Substitutions in a minibinder against a Mycoplasmopsis bovis protein

The target is an Impact N-terminal domain-containing protein from Mycoplasmopsis bovis.

Target sequence: MYVARCEYEIKKSRFIGYVFDILSKEEVKTYEQMLRKEHKKSTHICHAYSFYNNQSHNSGFNDDGEPSGTAGRPIARAIQLKSVENIAVFVVRYYGGIKLGGGGLIRAYNKCANLVIDEYINIKRG

Starting binder sequence: DPDERELRREVMAGRKASDFSRRDVRRLARLELRVAERFAEAGGVDDDEADADLRELFARVDEIMAALQ

Predicted starting complex, target first:
């Protein structure tokens, strides 16, 4: 179950951010499969994760068919800039018919990730 | 940004990963985002002729991040 969710729209593309608490890469795969079932019509479901398993750190990201470096890396960098751990962040995109370009994609994925991580932090402070 | 230009120089000069600390993680993340964004605005990221400099930055940042974790 996700902890935080947001929506962000730019140039008719709809981006939906999710943050999950995780302690394993298996959980990342489980949540990815869940989101693909919920969002069968989405164009891309991109993600990044960062967690500790004992004293071993694990992180990664996936562009899910977006141009290399335009989606998963920006999400991963949002996690690092917010200094949060033991989470996976997914961003679901529904293409709206207007291309964003590579710079636009980088900005949109990073923005959506920042928005949903901020919501996650607010919830955890509660 | 002068701090970002200096950090980029250090990263690209082959400074050992051990010369960076966990405090540098956020600086490196910010550097990568800004460089990638500027490169993409110049048309590089959307093109199969992606700039070798951006690929080298990605590789260097990945190497440093892995060593710090």
């Amino acid at each position: 179950m996700y902890v935080a969710r947001c929506e962000y729209e730019i140039k008719k593309s709809r981006f939906i951010g999710y943050v999950f608490d995780i302690l394993s890469k298996e959980e990342v795969k489980t949540y990815e499969q869940m989101l693909r079932k919920e969002h069968k019509k989405s164009t891309h479901i991109c993600h990044a994760y960062s967690f500790y398993n004992n004293q071993s750190h694990n992180s990664g990201f996936n562009d899910d068919g977006e141009p290399s470096g335009t989606a998963g890396r920006p999400i991963a960098r949002a996690i690092q800039l917010k200094s949060v751990e033991n989470i996976a962040v997914f961003v679901v995109r529904y293409y709206g018919g207007i291309k964003l370009g590579g710079g636009g994609l980088i900005r949109a994925y990073n923005k959506c990730a920042n928005l949903v991580i901020d919501e996650y932090i607010n919830i955890k402070r509660g | 940004d002068p701090d970002e230009r200096e950090l980029r120089r250090e990263v690209m000069a082959g400074r050992k990963a051990s010369d960076f600390s966990r405090r540098d993680v956020r600086r490196l993340a910010r550097l990568e985002l800004r460089v990638a964004e500027r490169f993409a605005e110049a048309g590089g990221v959307d093109d199969d002729e992606a700039d070798a400099d951006l690929r080298e930055l990605f590789a260097r940042v990945d190497e440093i991040m892995a060593a710090l974790q």

All structures and effects come from computational prediction, and none is confirmed by experiment.

With A29L+D62N, predicted engagement of the target intensifies. In binder helix 2, L29 keeps alanine's packing against target Q80 and L81 but not R77. In helix 3, N62 replaces salt bridges to target R73 and R77 with a hydrogen bond to R77. The larger nonpolar side chain may suit L81, although neither substitution is tested alone. This variant becomes the incumbent.

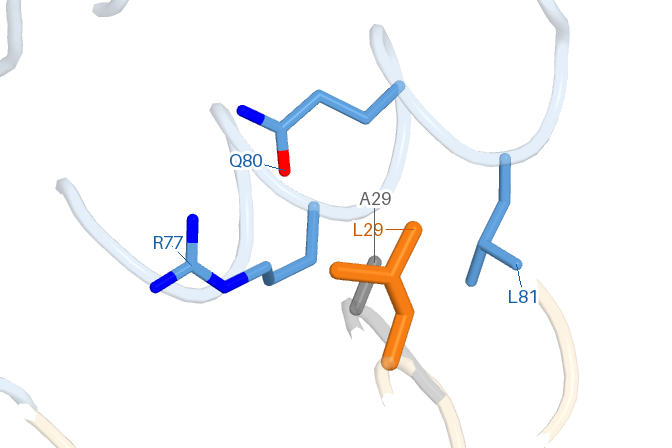
A29L beside target R77, Q80 and L81, with the old side chain gray, the new one orange and target residues blue. Each close-up shows one of several predicted models, with close polar atoms joined by dashes; the text follows the consensus of the predictions, so the two can differ.

The next round tries D19S+D53G, and modelled binding drops. Neither the loop position 19 nor the helix 3 position 53 steadily touches the target, before or after. Glycine may destabilize the helix, but the contacts offer no explanation.

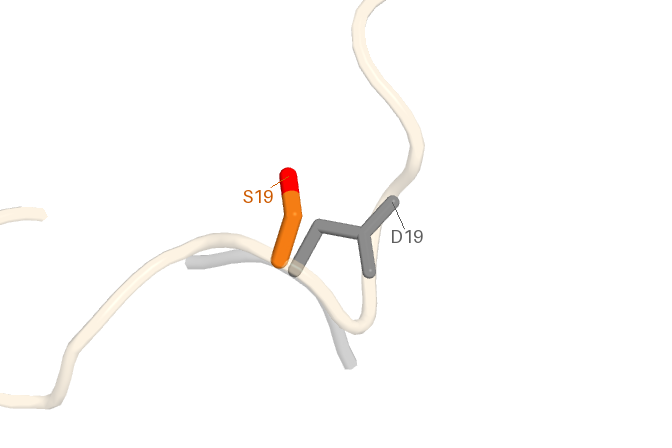
D19S, with no target residue close enough to show.

The sequence containing R30N+L33G+F58N is predicted to bind much more loosely and has no reliable docked arrangement. In the incumbent, R30 rests against target L81, L33 against P74 and R77, and F58 against R73. Shortening all three plausibly removes much of the binder's packing surface.

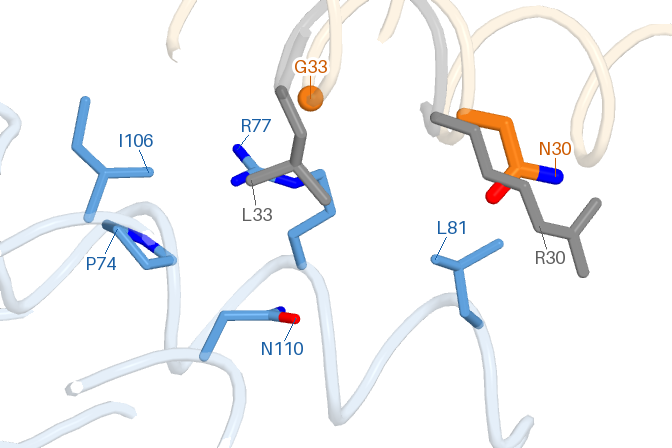
L33G and R30N near target P74, R77 and L81.

Computed engagement by the R26K+N62H+Q69G variant wanes sharply, leaving its placement uncertain. The substitutions affect R26's packing on target L81, N62's hydrogen bond to R77, and terminal Q69's hydrogen bond and packing with H57. Glycine cannot supply those side-chain contacts, but its share of the loss is unknown.

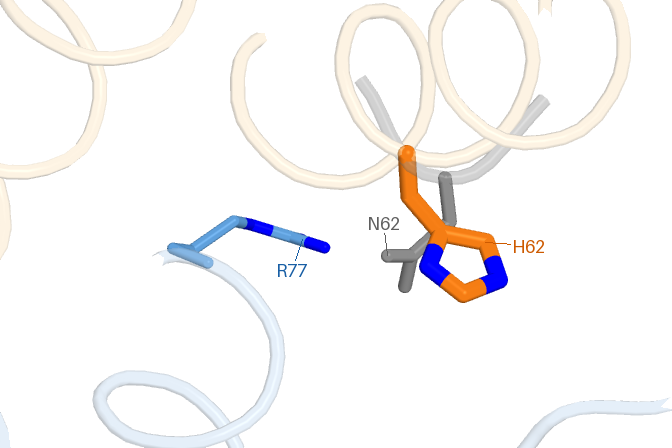
N62H beside target R77.

With D48E+F58H, modelled binding falls steeply and the binder docks differently. Where F58 packs against target R73, H58 contacts R73, P74 and I106 and hydrogen-bonds to the backbone of G69. Position 48, in helix 3, has no steady contact in either form. The histidine's wider reach belongs to the altered arrangement and does not explain the decline.

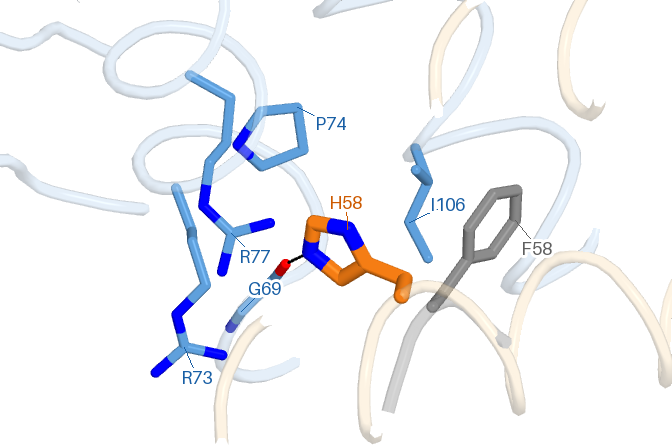
F58H among target G69, R73, P74 and I106.

The L33I+E37Q+F58M sequence is expected to bind far more loosely, and no dependable complex emerges. Glutamine removes the charge behind E37's salt bridge to target R107. Isoleucine reshapes the side chain lying against P74 and R77, and methionine replaces the ring against R73. Any of these could contribute.

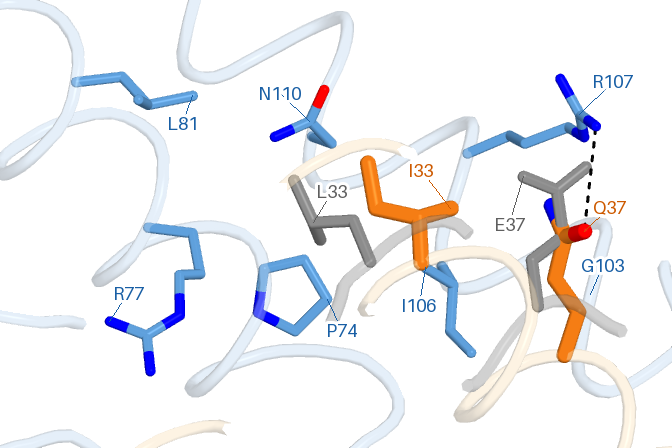
E37Q and L33I near target P74, R77 and R107.

Predicted engagement weakens with E37W+D47Y. W37 still lies against target R107 but gives up the salt bridge and the G103 contact. In a binder loop, Y47 packs on target S68 and G69, losing D47's salt bridge to R73 and backbone hydrogen bond to S68. Aromatic packing appears to be a poor substitute for charge pairing with these arginines.

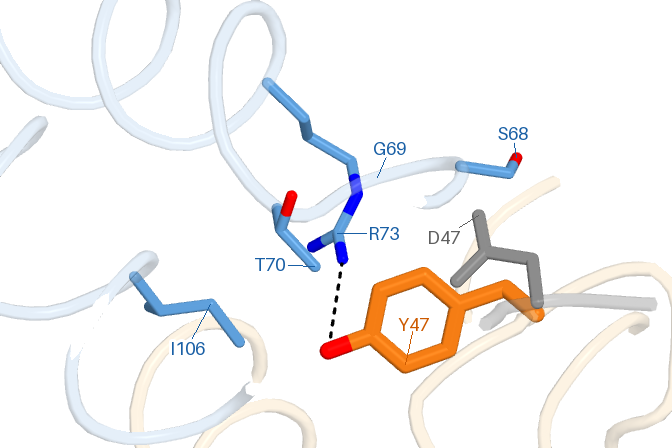
D47Y near target S68, G69 and R73.

The following round tests A40Q+F58G, and computed binding declines. Q40, in helix 2, retains alanine's contact with target G102 and adds T70, while G58 scarcely reaches R73. Loss of the ring may outweigh the added contact, although glutamine could also be unfavorable.

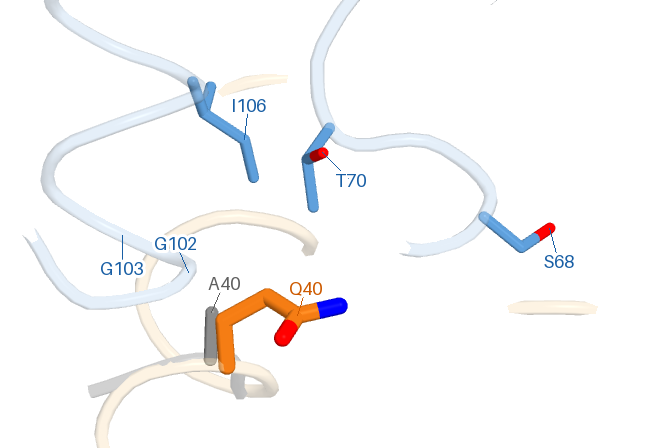
A40Q near target T70 and G102.

The sequence carrying L29T+L33I binds much more loosely in the model, without a well-defined position. The incumbent's leucines cover target Q80 and L81, and P74 and R77, respectively. Both replacements branch close to the backbone, which suits a helix less well and may spoil the fit against this patch.

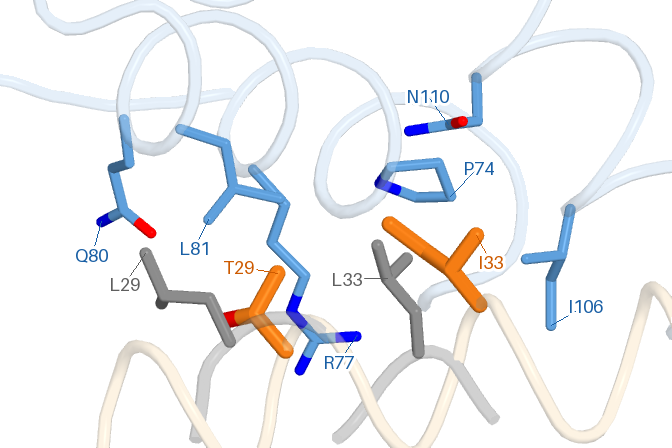
L33I and L29T near target P74, R77, Q80 and L81.

For E32A+A40K, predicted engagement falls sharply and docking becomes unreliable. Alanine cannot make the salt bridge from E32, in helix 2, to target R77. Lysine puts a long, positive side chain where A40 meets target G102. Both changes make the binder more positive opposite an arginine-rich surface, a likely disadvantage.

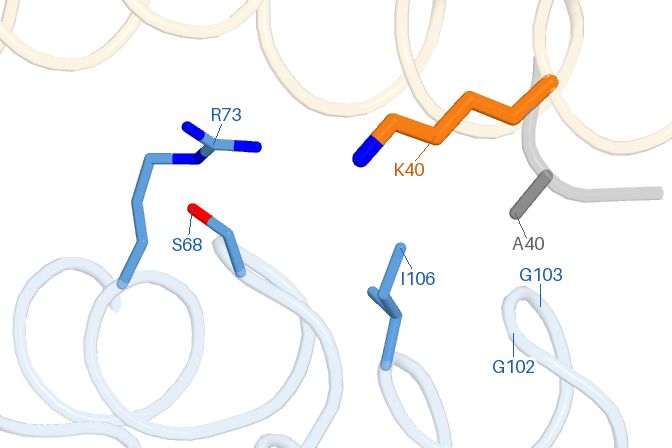
A40K near target R73, G102 and I106.

With D19S+D51M+F58H, modelled binding rises. H58 preserves phenylalanine's packing on target R73 and adds a hydrogen bond to it, as a polar ring can. Position 19 and the helix 3 position 51 remain without steady contacts. F58H and D19S each appear in an earlier, poorer variant, so the gain belongs to the combination, which becomes the incumbent.

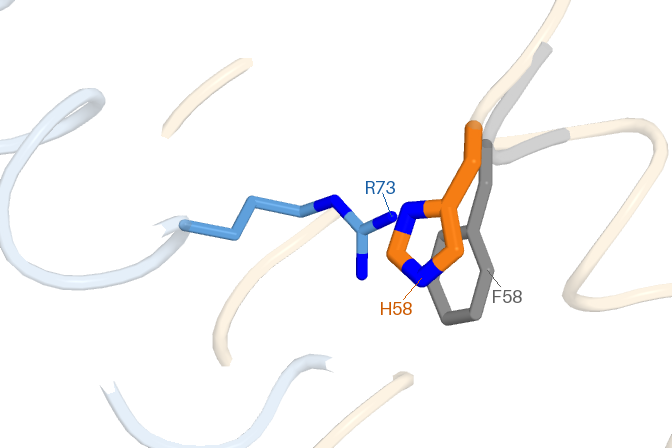
F58H beside target R73.

The R30A+E41D sequence is predicted to bind more loosely. A30 only grazes target L81, against which the long arginine packs. D41, in helix 2, keeps the salt bridge to target R107. Reduced packing is the more visible cause, though the shorter acid may also pair less well.

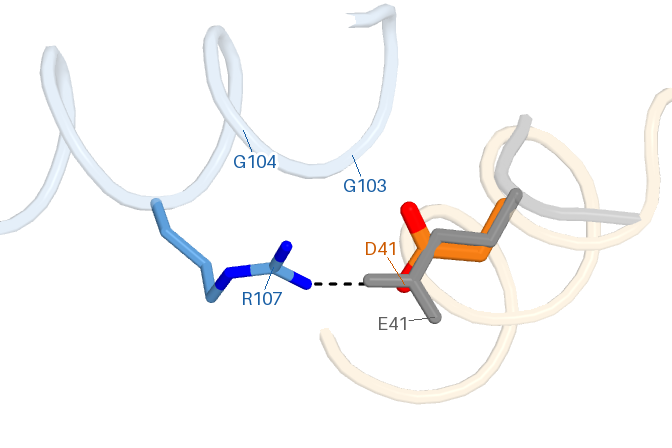
E41D near target G103 and R107.

Computed engagement by L29H+E41S+V61E diminishes greatly, with no trustworthy placement. Histidine brings polarity to L29's contact with target Q80 and L81, and serine forfeits E41's salt bridge to R107. Glutamate replaces a helix 3 valine that hardly contacts R77. Their separate effects are unresolved.

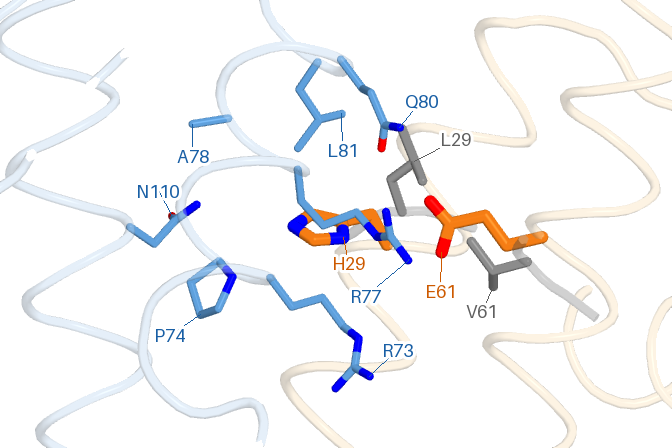
L29H and V61E near target R77, Q80 and L81.

Another round tries R30S+M65R, and modelled binding drops steeply, leaving the complex poorly defined. Serine is probably too short to reproduce R30's packing on target L81. Arginine introduces charge where M65, in helix 3, lies against target Q80, so both neighboring contacts may suffer.

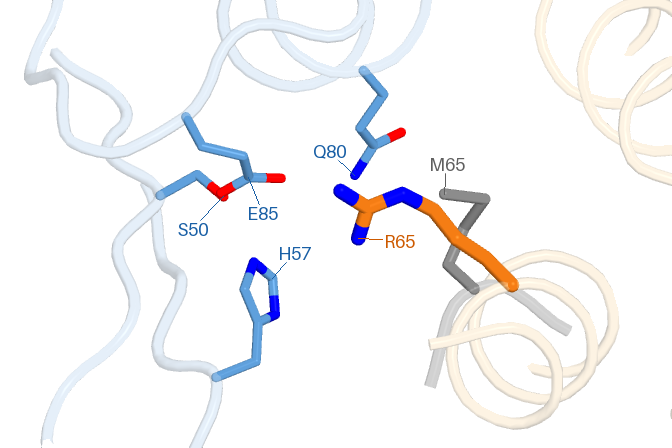
M65R near target H57 and Q80.

The sequence containing V45E+I64L is predicted to bind more tightly and becomes the incumbent. Neither the loop position 45 nor the helix 3 position 64 has a steady target contact, so contacts do not account for the gain. Added negative charge or leucine's stronger helical preference might help indirectly.

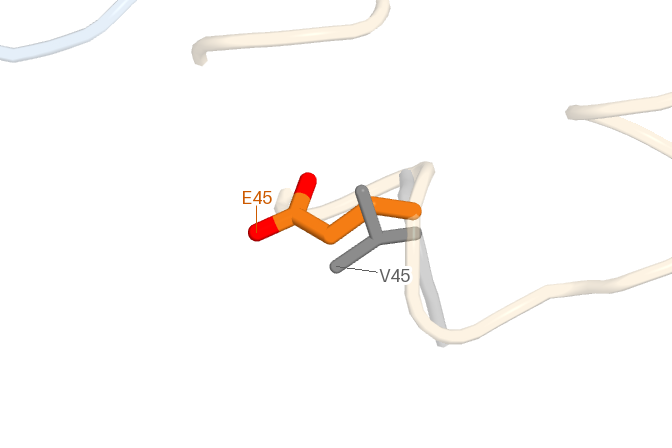
V45E, with no target residue near enough to draw.

With L33M+A36M, predicted engagement wanes markedly. M33 retains leucine's contacts with target P74 and R77 and adds N110. In helix 2, A36 only brushes target I106, whereas M36 packs against R73, P74 and I106. The broader contact does not pay off, perhaps because the extra bulk crowds the interface.

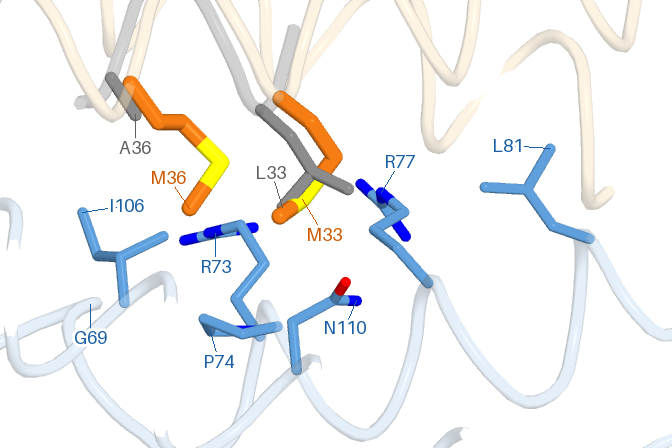
L33M and A36M among target R73, P74, I106 and N110.

On testing E32A+Q69E, computed binding falls far and the docking is uncertain. The salt bridge to target R77 is again removed, and the glutamine that hydrogen-bonds to target H57 becomes an acid. A second large loss involving E32A suggests that its charge matters, although it is never changed alone.

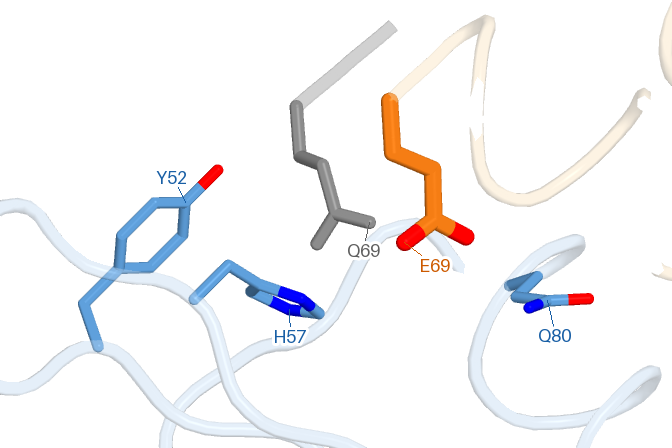
Q69E near target Y52 and H57.

The L33Q+E37S+H58S sequence is expected to bind much more loosely and lacks a credible bound arrangement. Glutamine makes the contact with target P74 and R77 polar. The serines remove the acid paired with R107 and the ring that packs and hydrogen-bonds with R73, plausibly weakening several anchors together.

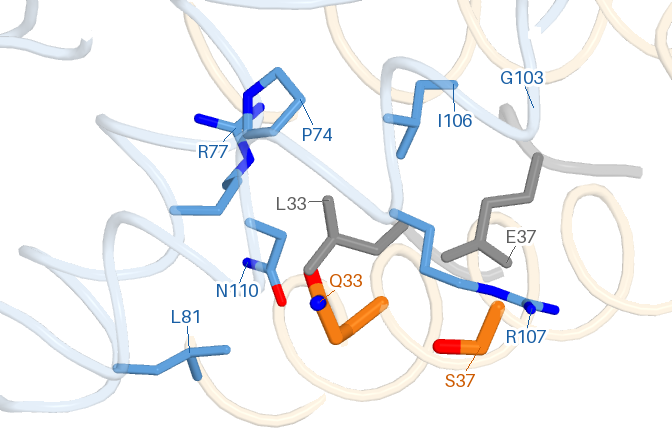
L33Q and E37S near target P74, R77 and R107.

Predicted engagement by A36W+E37Y weakens greatly, and its position on the target is unresolved. Tryptophan may be too large for alanine's place beside target I106. Tyrosine cannot reproduce the salt bridge to R107 made by E37, which also packs against I106 and R107.

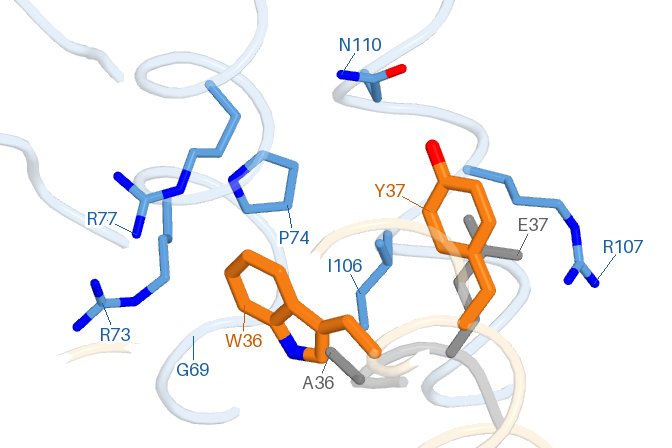
E37Y and A36W near target P74, I106 and R107.

The best design carries D19S+A29L+V45E+D51M+F58H+D62N+I64L. It is predicted to bind far better than the starting sequence, with a confidently modelled interface.

Final binder sequence: DPDERELRREVMAGRKASSFSRRDVRRLLRLELRVAERFAEAGGEDDDEAMADLRELHARVNELMAALQ

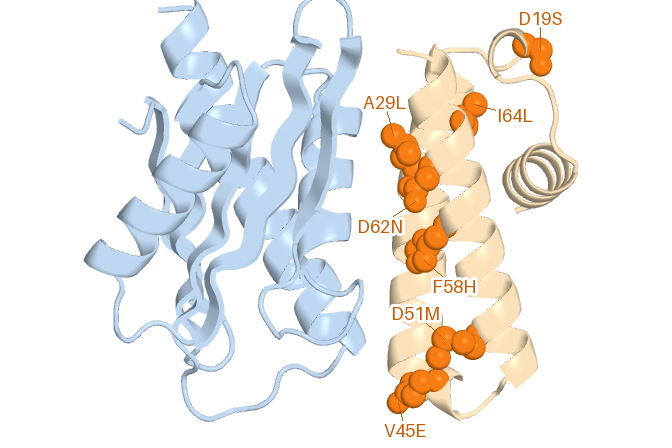
The final complex, with the target pale blue, the binder pale orange and side chains differing from the start as orange spheres.

The predictions favor a binder that combines close packing with acids facing the target's arginines, though every inference rests on grouped substitutions. In helix 2, they favor leucines at 29 and 33 against target P74, R77, Q80 and L81, with long side chains at 26 and 30 reaching L81. Glutamates at 32, 37 and 41 pair with target R77 and R107, and alanines suit positions 36 and 40, near target I106 and G102. In helix 3 and the tail, the favored contacts are a ring at 58 against target R73, histidine in the best design, asparagine at 62 bonding to R77, methionine at 65 against Q80, and glutamine at 69 bonding to H57. The predictions argue against replacing L33, neutralizing the interface glutamates, enlarging positions 36 or 40, shortening R30 or removing the ring at 58.